Biochemist: The target is an OmpA family protein from Algoriphagus.

Target sequence: MSNFLKKNPGVRVEIKGYADELGPEDYNMKLSENRAKSVYDILVASGVDASRLSYKGYGEDTSANKSSADARQMARRASFEVK

Starting minibinder: QKKKKKKKKPNEEEIEELLEEFAELVADVVKEILANGGVSEETLDALKKRLAEIDAEEDVVFYVQFKSNWVEVGIKIRDEDGDDFSLTIEIKIQ

Backbone model:
Amino acid sequence: MSNFLKKNPGVRVEIKGYADELGPEDYNMKLSENRAKSVYDILVASGVDASRLSYKGYGEDTSANKSSADARQMARRASFEVK
Amino acid sequence: QKKKKKKKKPNEEEIEELLEEFAELVADVVKEILANGGVSEETLDALKKRLAEIDAEEDVVFYVQFKSNWVEVGIKIRDEDGDDFSLTIEIKIQ
């Protein structure tokens, strides 16, 4: 916790969008970018500093496709630890 | 696996609402990280409370995961075929 909470002026936030829908790659790229942009727009409207915020669509998540079981487990916990 | 699920194709409009809820949910976390370079216990407790209040169906998953030097916050929405898609916000400390 203390190391993680240490002030760091280089902190940036990047919003990554993914889409694994059936369809052509350019459809998934567009969809993923639109989803990331929707979140970006809301964060900026909420007062997040846009100069330190970025978004990008990555389309299909090719190498981490099998992490959905892990994500379900974490969501059931819906909790987190701060060290 | 992809044949186990039925359909519950909540679509476009519902996904947009979920993305809006997700963004509002994490906005305080992002603001604090950018302002202070970290996240307080108070902000994390508020996030836990809001996650517990979200009336999300089983097709929607919000999660927060802490790593050694960064935080991952995300949402997963399953489509009607049981396939997942995800949106991940990755916050890195340089």

Structural biologist: All structures and binding changes here are computational predictions, not observations.

Biochemist: What comes of binder substitutions D84→I, T88→V and E90→T, in strand 3? The old residues graze target D20, graze target K16 and salt-bridge to that lysine, respectively.

Structural biologist: The variant ranks higher and becomes the incumbent, the design carried forward until outranked. The new residues make backbone hydrogen bonds with target D20, K16 and E14. Their beta-branched side chains probably favor strand pairing, though none earns individual credit.

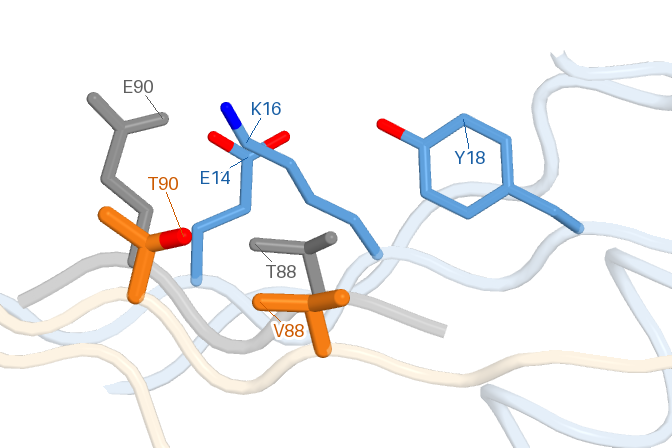
E90→T and T88→V near target E14, K16 and Y18, with old side chains gray, new ones orange and target residues blue. Here and below, any dashes link polar atoms that lie close in one sampled model; a bond that most other predictions lack is treated as absent in the text.

Biochemist: And A23→L, E41→A and F85→D? A23, in helix 1, contacts target V39 and I42, E41 grazes target N3, and F85 lies against target R35.

Structural biologist: Computed binding goes down. L23 keeps both partners. D85 salt-bridges to R35 but approaches target E21, so repulsion and lost aromatic packing may contribute.

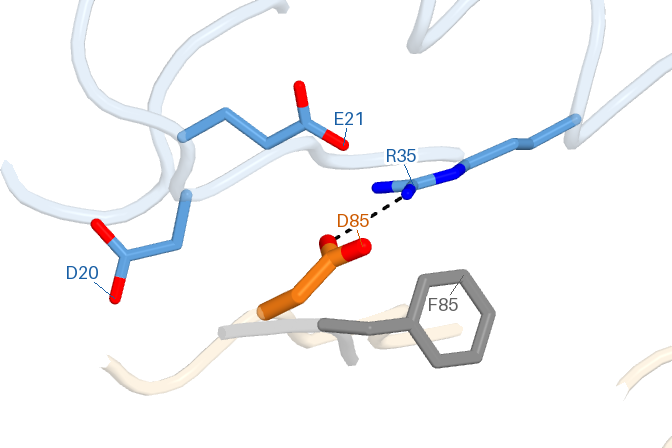
F85→D near target D20, E21 and R35, with the old binder overlaid on the new pose.

Biochemist: What about N36→I, V64→I and V88→L? N36 brushes target K6 and N8, V64 has no stable partner, and V88 pairs with target K16.

Structural biologist: A predicted loss. I36 disengages, I64 skims target E81 and V82, and L88 keeps its backbone bond. Leucine's weaker strand preference might matter.

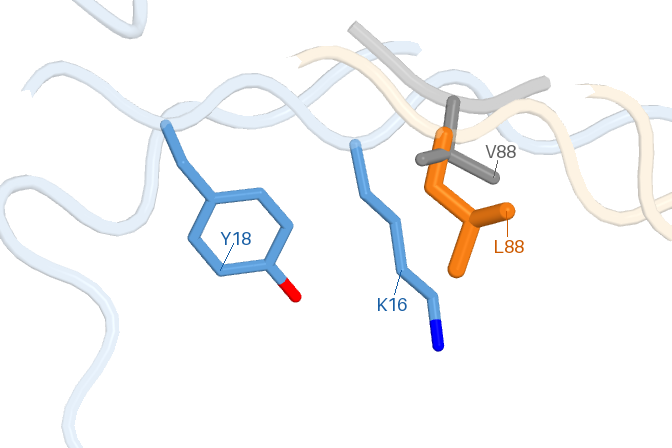
V88→L beside target K16 and Y18.

Biochemist: How do S40→N, Y63→E and I84→P fare? S40 lacks a partner, Y63 grazes target A78, and I84 pairs with target D20.

Structural biologist: They rank about level, so the incumbent stays. E63 meets target F80, perhaps offsetting the backbone bond lost with proline, which has no amide hydrogen.

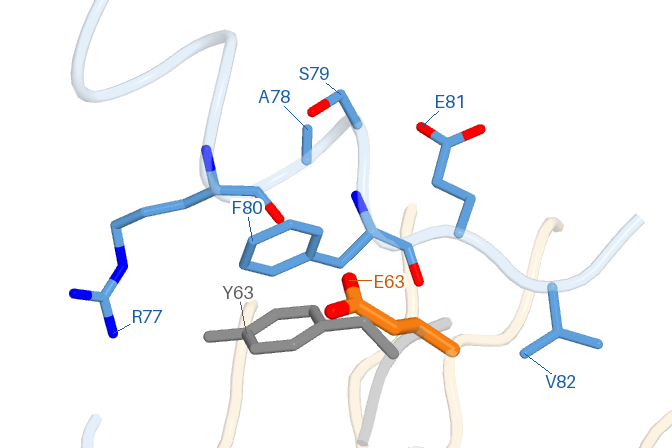
Y63→E near target A78 and F80.

Biochemist: And K9→L, E16→D and Q65→E? Loop residue K9 salt-bridges to target E21, E16 is unengaged, and Q65 brushes target M74.

Structural biologist: They are predicted to be tolerated, but are not kept. The bridge disappears, suggesting it is dispensable, while E65 reaches target F80.

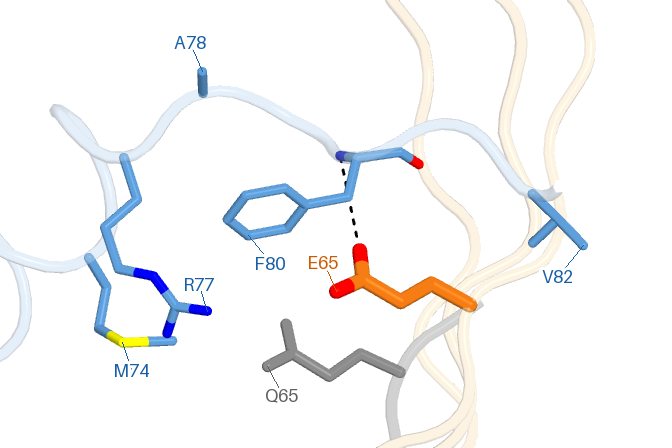
Q65→E near target M74 and F80.

Biochemist: What of D83→K, S86→E and K92→E, in strand 3? D83 grazes target D20, while the others pair with the backbone at target Y18 and R12.

Structural biologist: A large predicted gain makes this the incumbent. K83 salt-bridges to target D20, hydrogen-bonds to target N28 and the D20 and L22 backbones, and lies against target Y27 and L31. E86 and E92 preserve the pairing. Replacing a like charge with a long, complementary one plausibly helps most, although that substitution is not isolated.

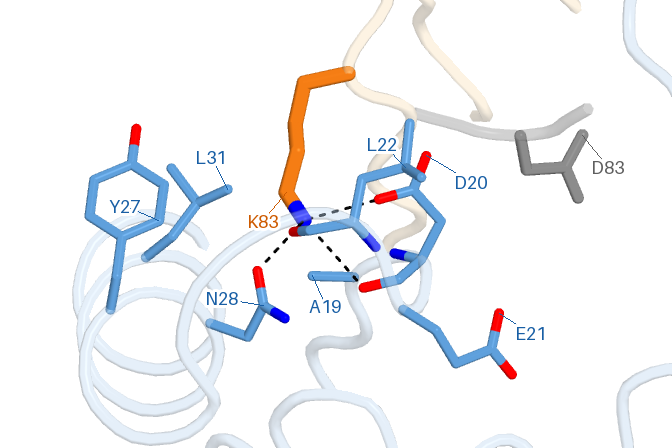
D83→K among target D20, L22, Y27, N28 and L31, with the old binder overlaid on the new pose.

Biochemist: And A56→G, E58→I and F85→A? The first two are unengaged loop positions; F85 rests on target R35.

Structural biologist: The variant is far inferior by the score. A85 only skims target Y18 and R35, and the loop positions remain unengaged. The missing ring is the likeliest cause, though loop effects are possible.

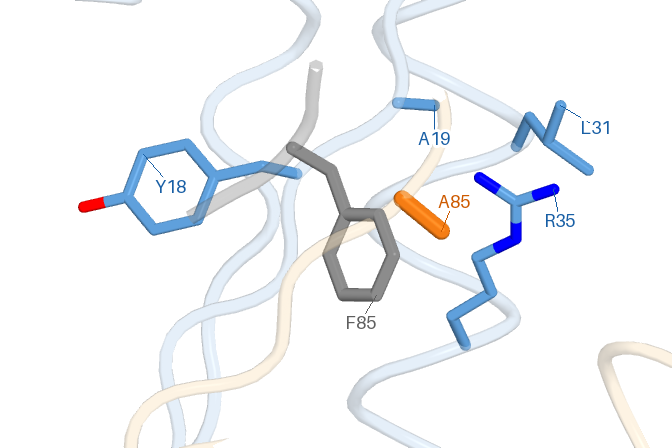
F85→A near target Y18 and R35.

Biochemist: What about K31→P, L34→T and L87→Q? K31 bonds to target S46's backbone, L34 contacts target V11 and R52, and L87 contacts target R35, A36 and V39.

Structural biologist: Computed binding goes down sharply, and the pose is too uncertain to assign contacts. Proline might distort helix 1 here, while the polar replacements could weaken hydrophobic packing.

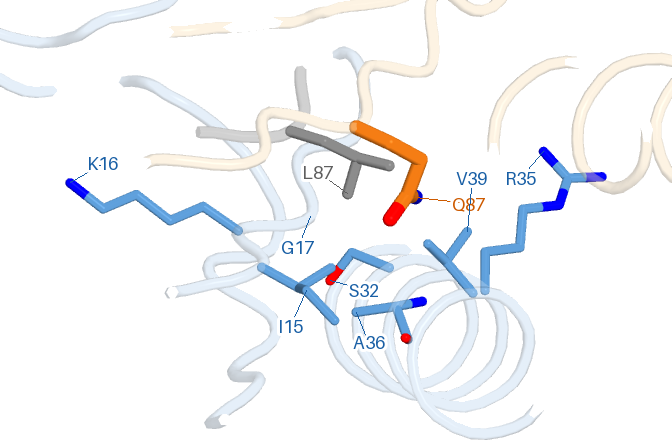
L87→Q with target R35, A36 and V39.

Biochemist: How about E20→D, F62→M and Q94→Y? E20 leans on target I42, F62 grazes target F80, and Q94 pairs with target G10.

Structural biologist: The ranking hardly moves, and the incumbent stays. Y94 adds packing along target G10, V11 and R12, possibly balancing reduced contact from D20 and M62 on the binder.

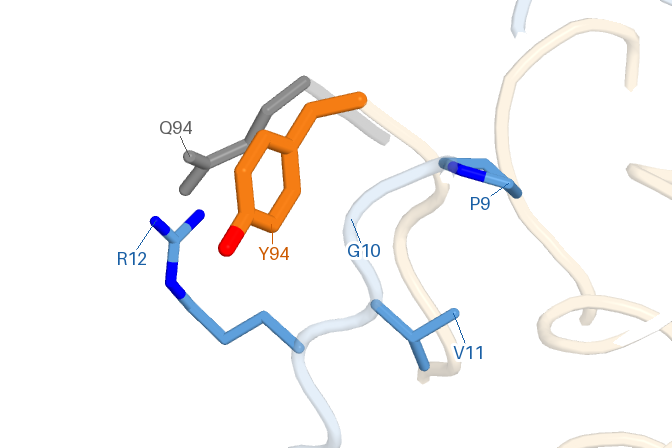
Q94→Y beside target G10, V11 and R12.

Biochemist: And the loop substitutions K2→N, K4→Y and I93→W? Neither lysine has a lasting partner; I93 brushes target G10.

Structural biologist: They are predicted to be advantageous, and all enter the incumbent. Only W93 engages, settling against target V11, so its broad hydrophobic ring probably explains the gain.

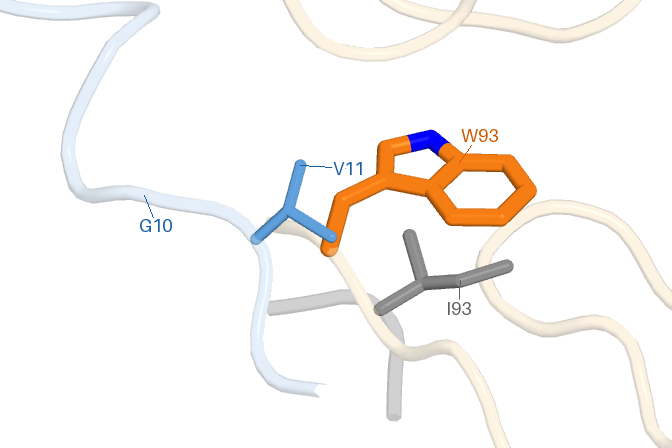
I93→W beside target G10 and V11.

Biochemist: What follows from A23→E, G82→V and V88→L? A23 faces target V39 and I42, G82 grazes target D20, and V88 contacts target K16 and Y18.

Structural biologist: A large predicted loss. E23 adds target S38 and V82 skims target D20 and L22, while L88 retains its partners. A bigger, charged residue at 23 probably suits that hydrophobic patch poorly, but V88→L may contribute again.

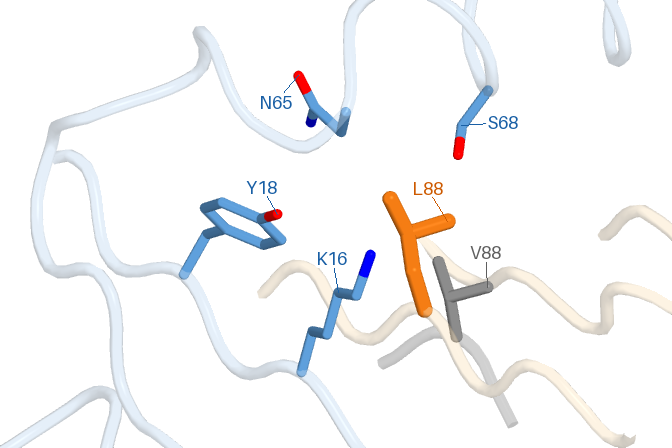
V88→L near target K16, Y18, N65 and S68.

Biochemist: And K5→G, E24→L and V30→I? K5 is unengaged, E24 skims target I42 and S46, and V30 sits against target V13 and V48.

Structural biologist: Computed binding is essentially unchanged, so none is kept. L24 rests on I42, and I30 adds target L43 as binder V26 loses it, suggesting packing is merely redistributed.

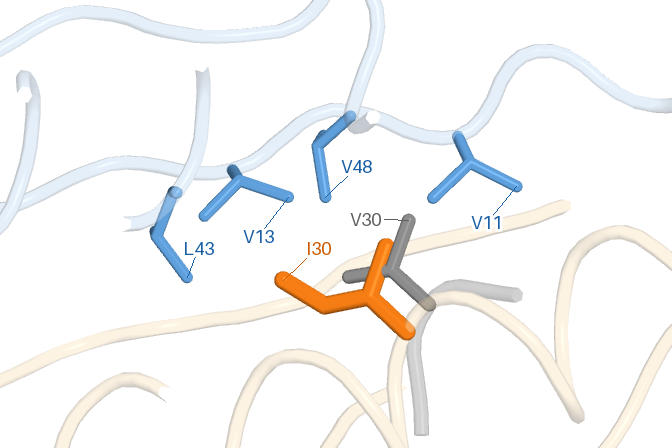
V30→I among target V13, L43 and V48.

Biochemist: What about E24→D, A27→L and L34→P, in helix 1? E24 and A27 lightly touch the target around S46; L34 contacts target V11 and R52.

Structural biologist: The variant ranks lower. D24 disengages, L27 meets target L43 and S46, and P34 switches to target F4 and L5. Binder K31 loses its hydrogen bond, so the helix may be seated less well.

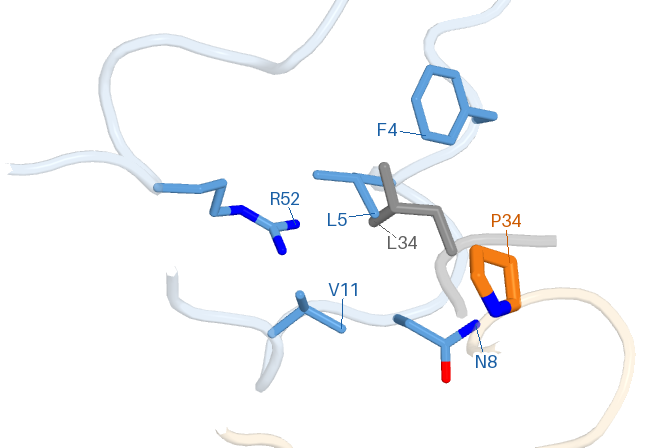
L34→P near target F4, L5, V11 and R52.

Biochemist: And V26→H, E86→Q and I91→D? V26 contacts target L43, E86 pairs with target Y18 and salt-bridges to target K66, and I91 contacts target V13.

Structural biologist: This ranks far lower. H26 disengages, Q86 keeps the pairing without the bridge, and D91 only grazes the target around V13. Binder K83 also loses some hold on target D20. Putting polar groups at hydrophobic contacts is probably costly.

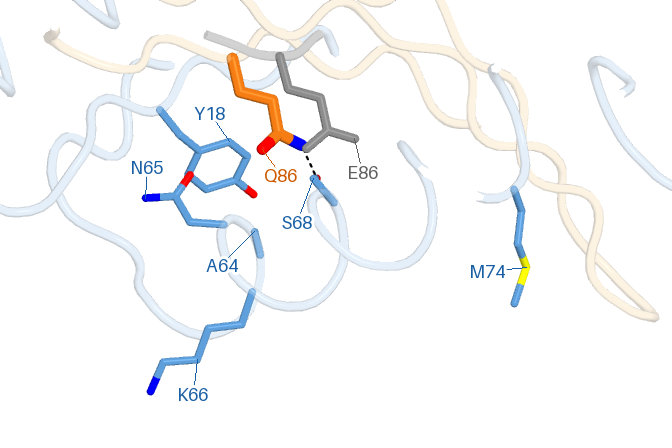
E86→Q near target Y18 and K66.

Biochemist: How do L34→F, R78→K and I91→V compare? L34 contacts target V11 and R52, R78 brushes target A71, and I91 contacts target V13.

Structural biologist: They are predicted to be damaging. F34 additionally reaches target S2, L5 and V13, K78 disengages, and V91 keeps its partner. These contacts don't readily explain the loss.

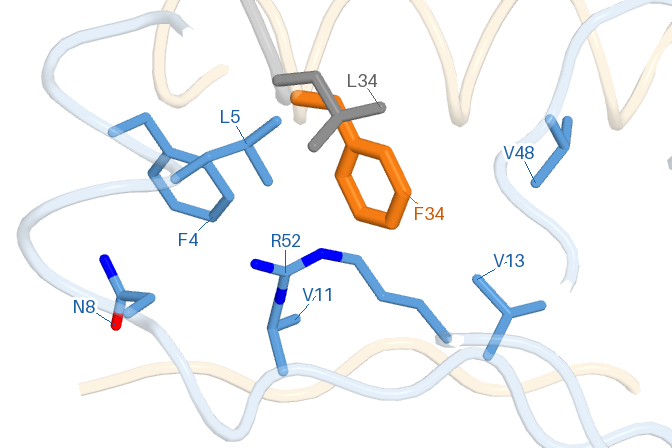
L34→F among target L5, V11, V13 and R52.

Biochemist: And E12→T, E20→R and V30→P, in helix 1? E12 salt-bridges to target R35, E20 contacts target I42, and V30 contacts target V13 and V48.

Structural biologist: They are predicted to be tolerated, leaving the incumbent in place. T12 and R20 only graze their partners, but P30 keeps both, which may be why this helical proline passes.

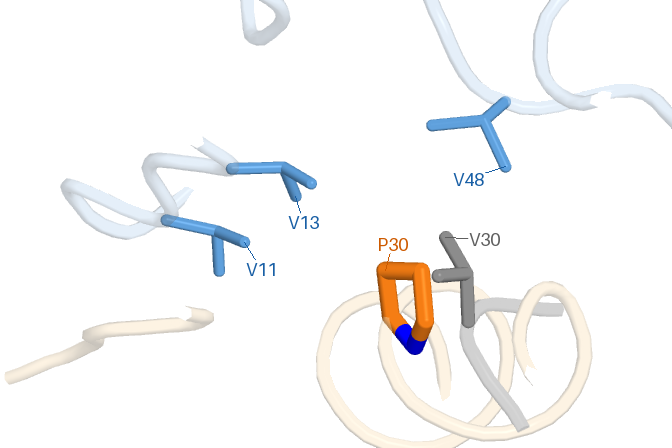
V30→P beside target V13 and V48.

Biochemist: Which design ranks highest overall?

Structural biologist: The one carrying D84→I, T88→V, E90→T, D83→K, S86→E, K92→E, K2→N, K4→Y and I93→W. It is far superior to the start by the score, with a confidently predicted interface.

Final sequence: QNKYKKKKKPNEEEIEELLEEFAELVADVVKEILANGGVSEETLDALKKRLAEIDAEEDVVFYVQFKSNWVEVGIKIRDEDGKIFELVITIEWQ

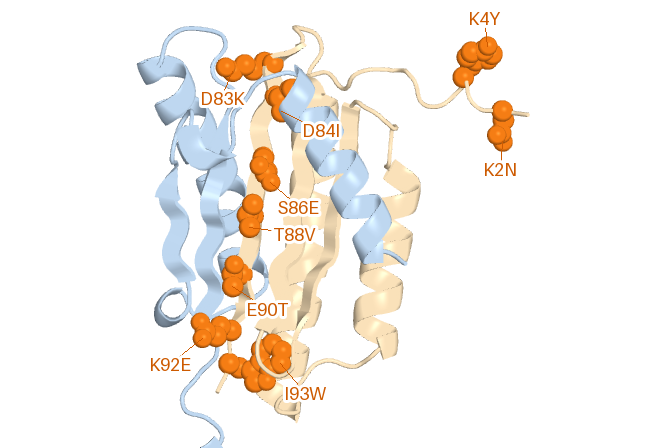
The final complex, with the target pale blue, the binder pale orange and side chains differing from the start as orange spheres.

Biochemist: What does this target want from a binder?

Structural biologist: The predictions favor a strand pairing with the target backbone from R12 to D20, with beta-branched residues at binder positions 88 and 90. Along it, they favor lysine at 83 beside target D20, phenylalanine at 85 and leucine at 87 against target R35, isoleucine at 91 against target V13, and, just beyond, tryptophan at 93 against target V11. Helix 1 adds hydrophobic packing, with a small alanine at 23, nonpolar residues at 26 and 30, and leucine at 34.

They disfavor enlarging 23, removing the ring at 85, replacing L34, leucine at 88, and polar residues at 26, 87 or 91. Because the substitutions come in groups, each of these preferences remains an inference.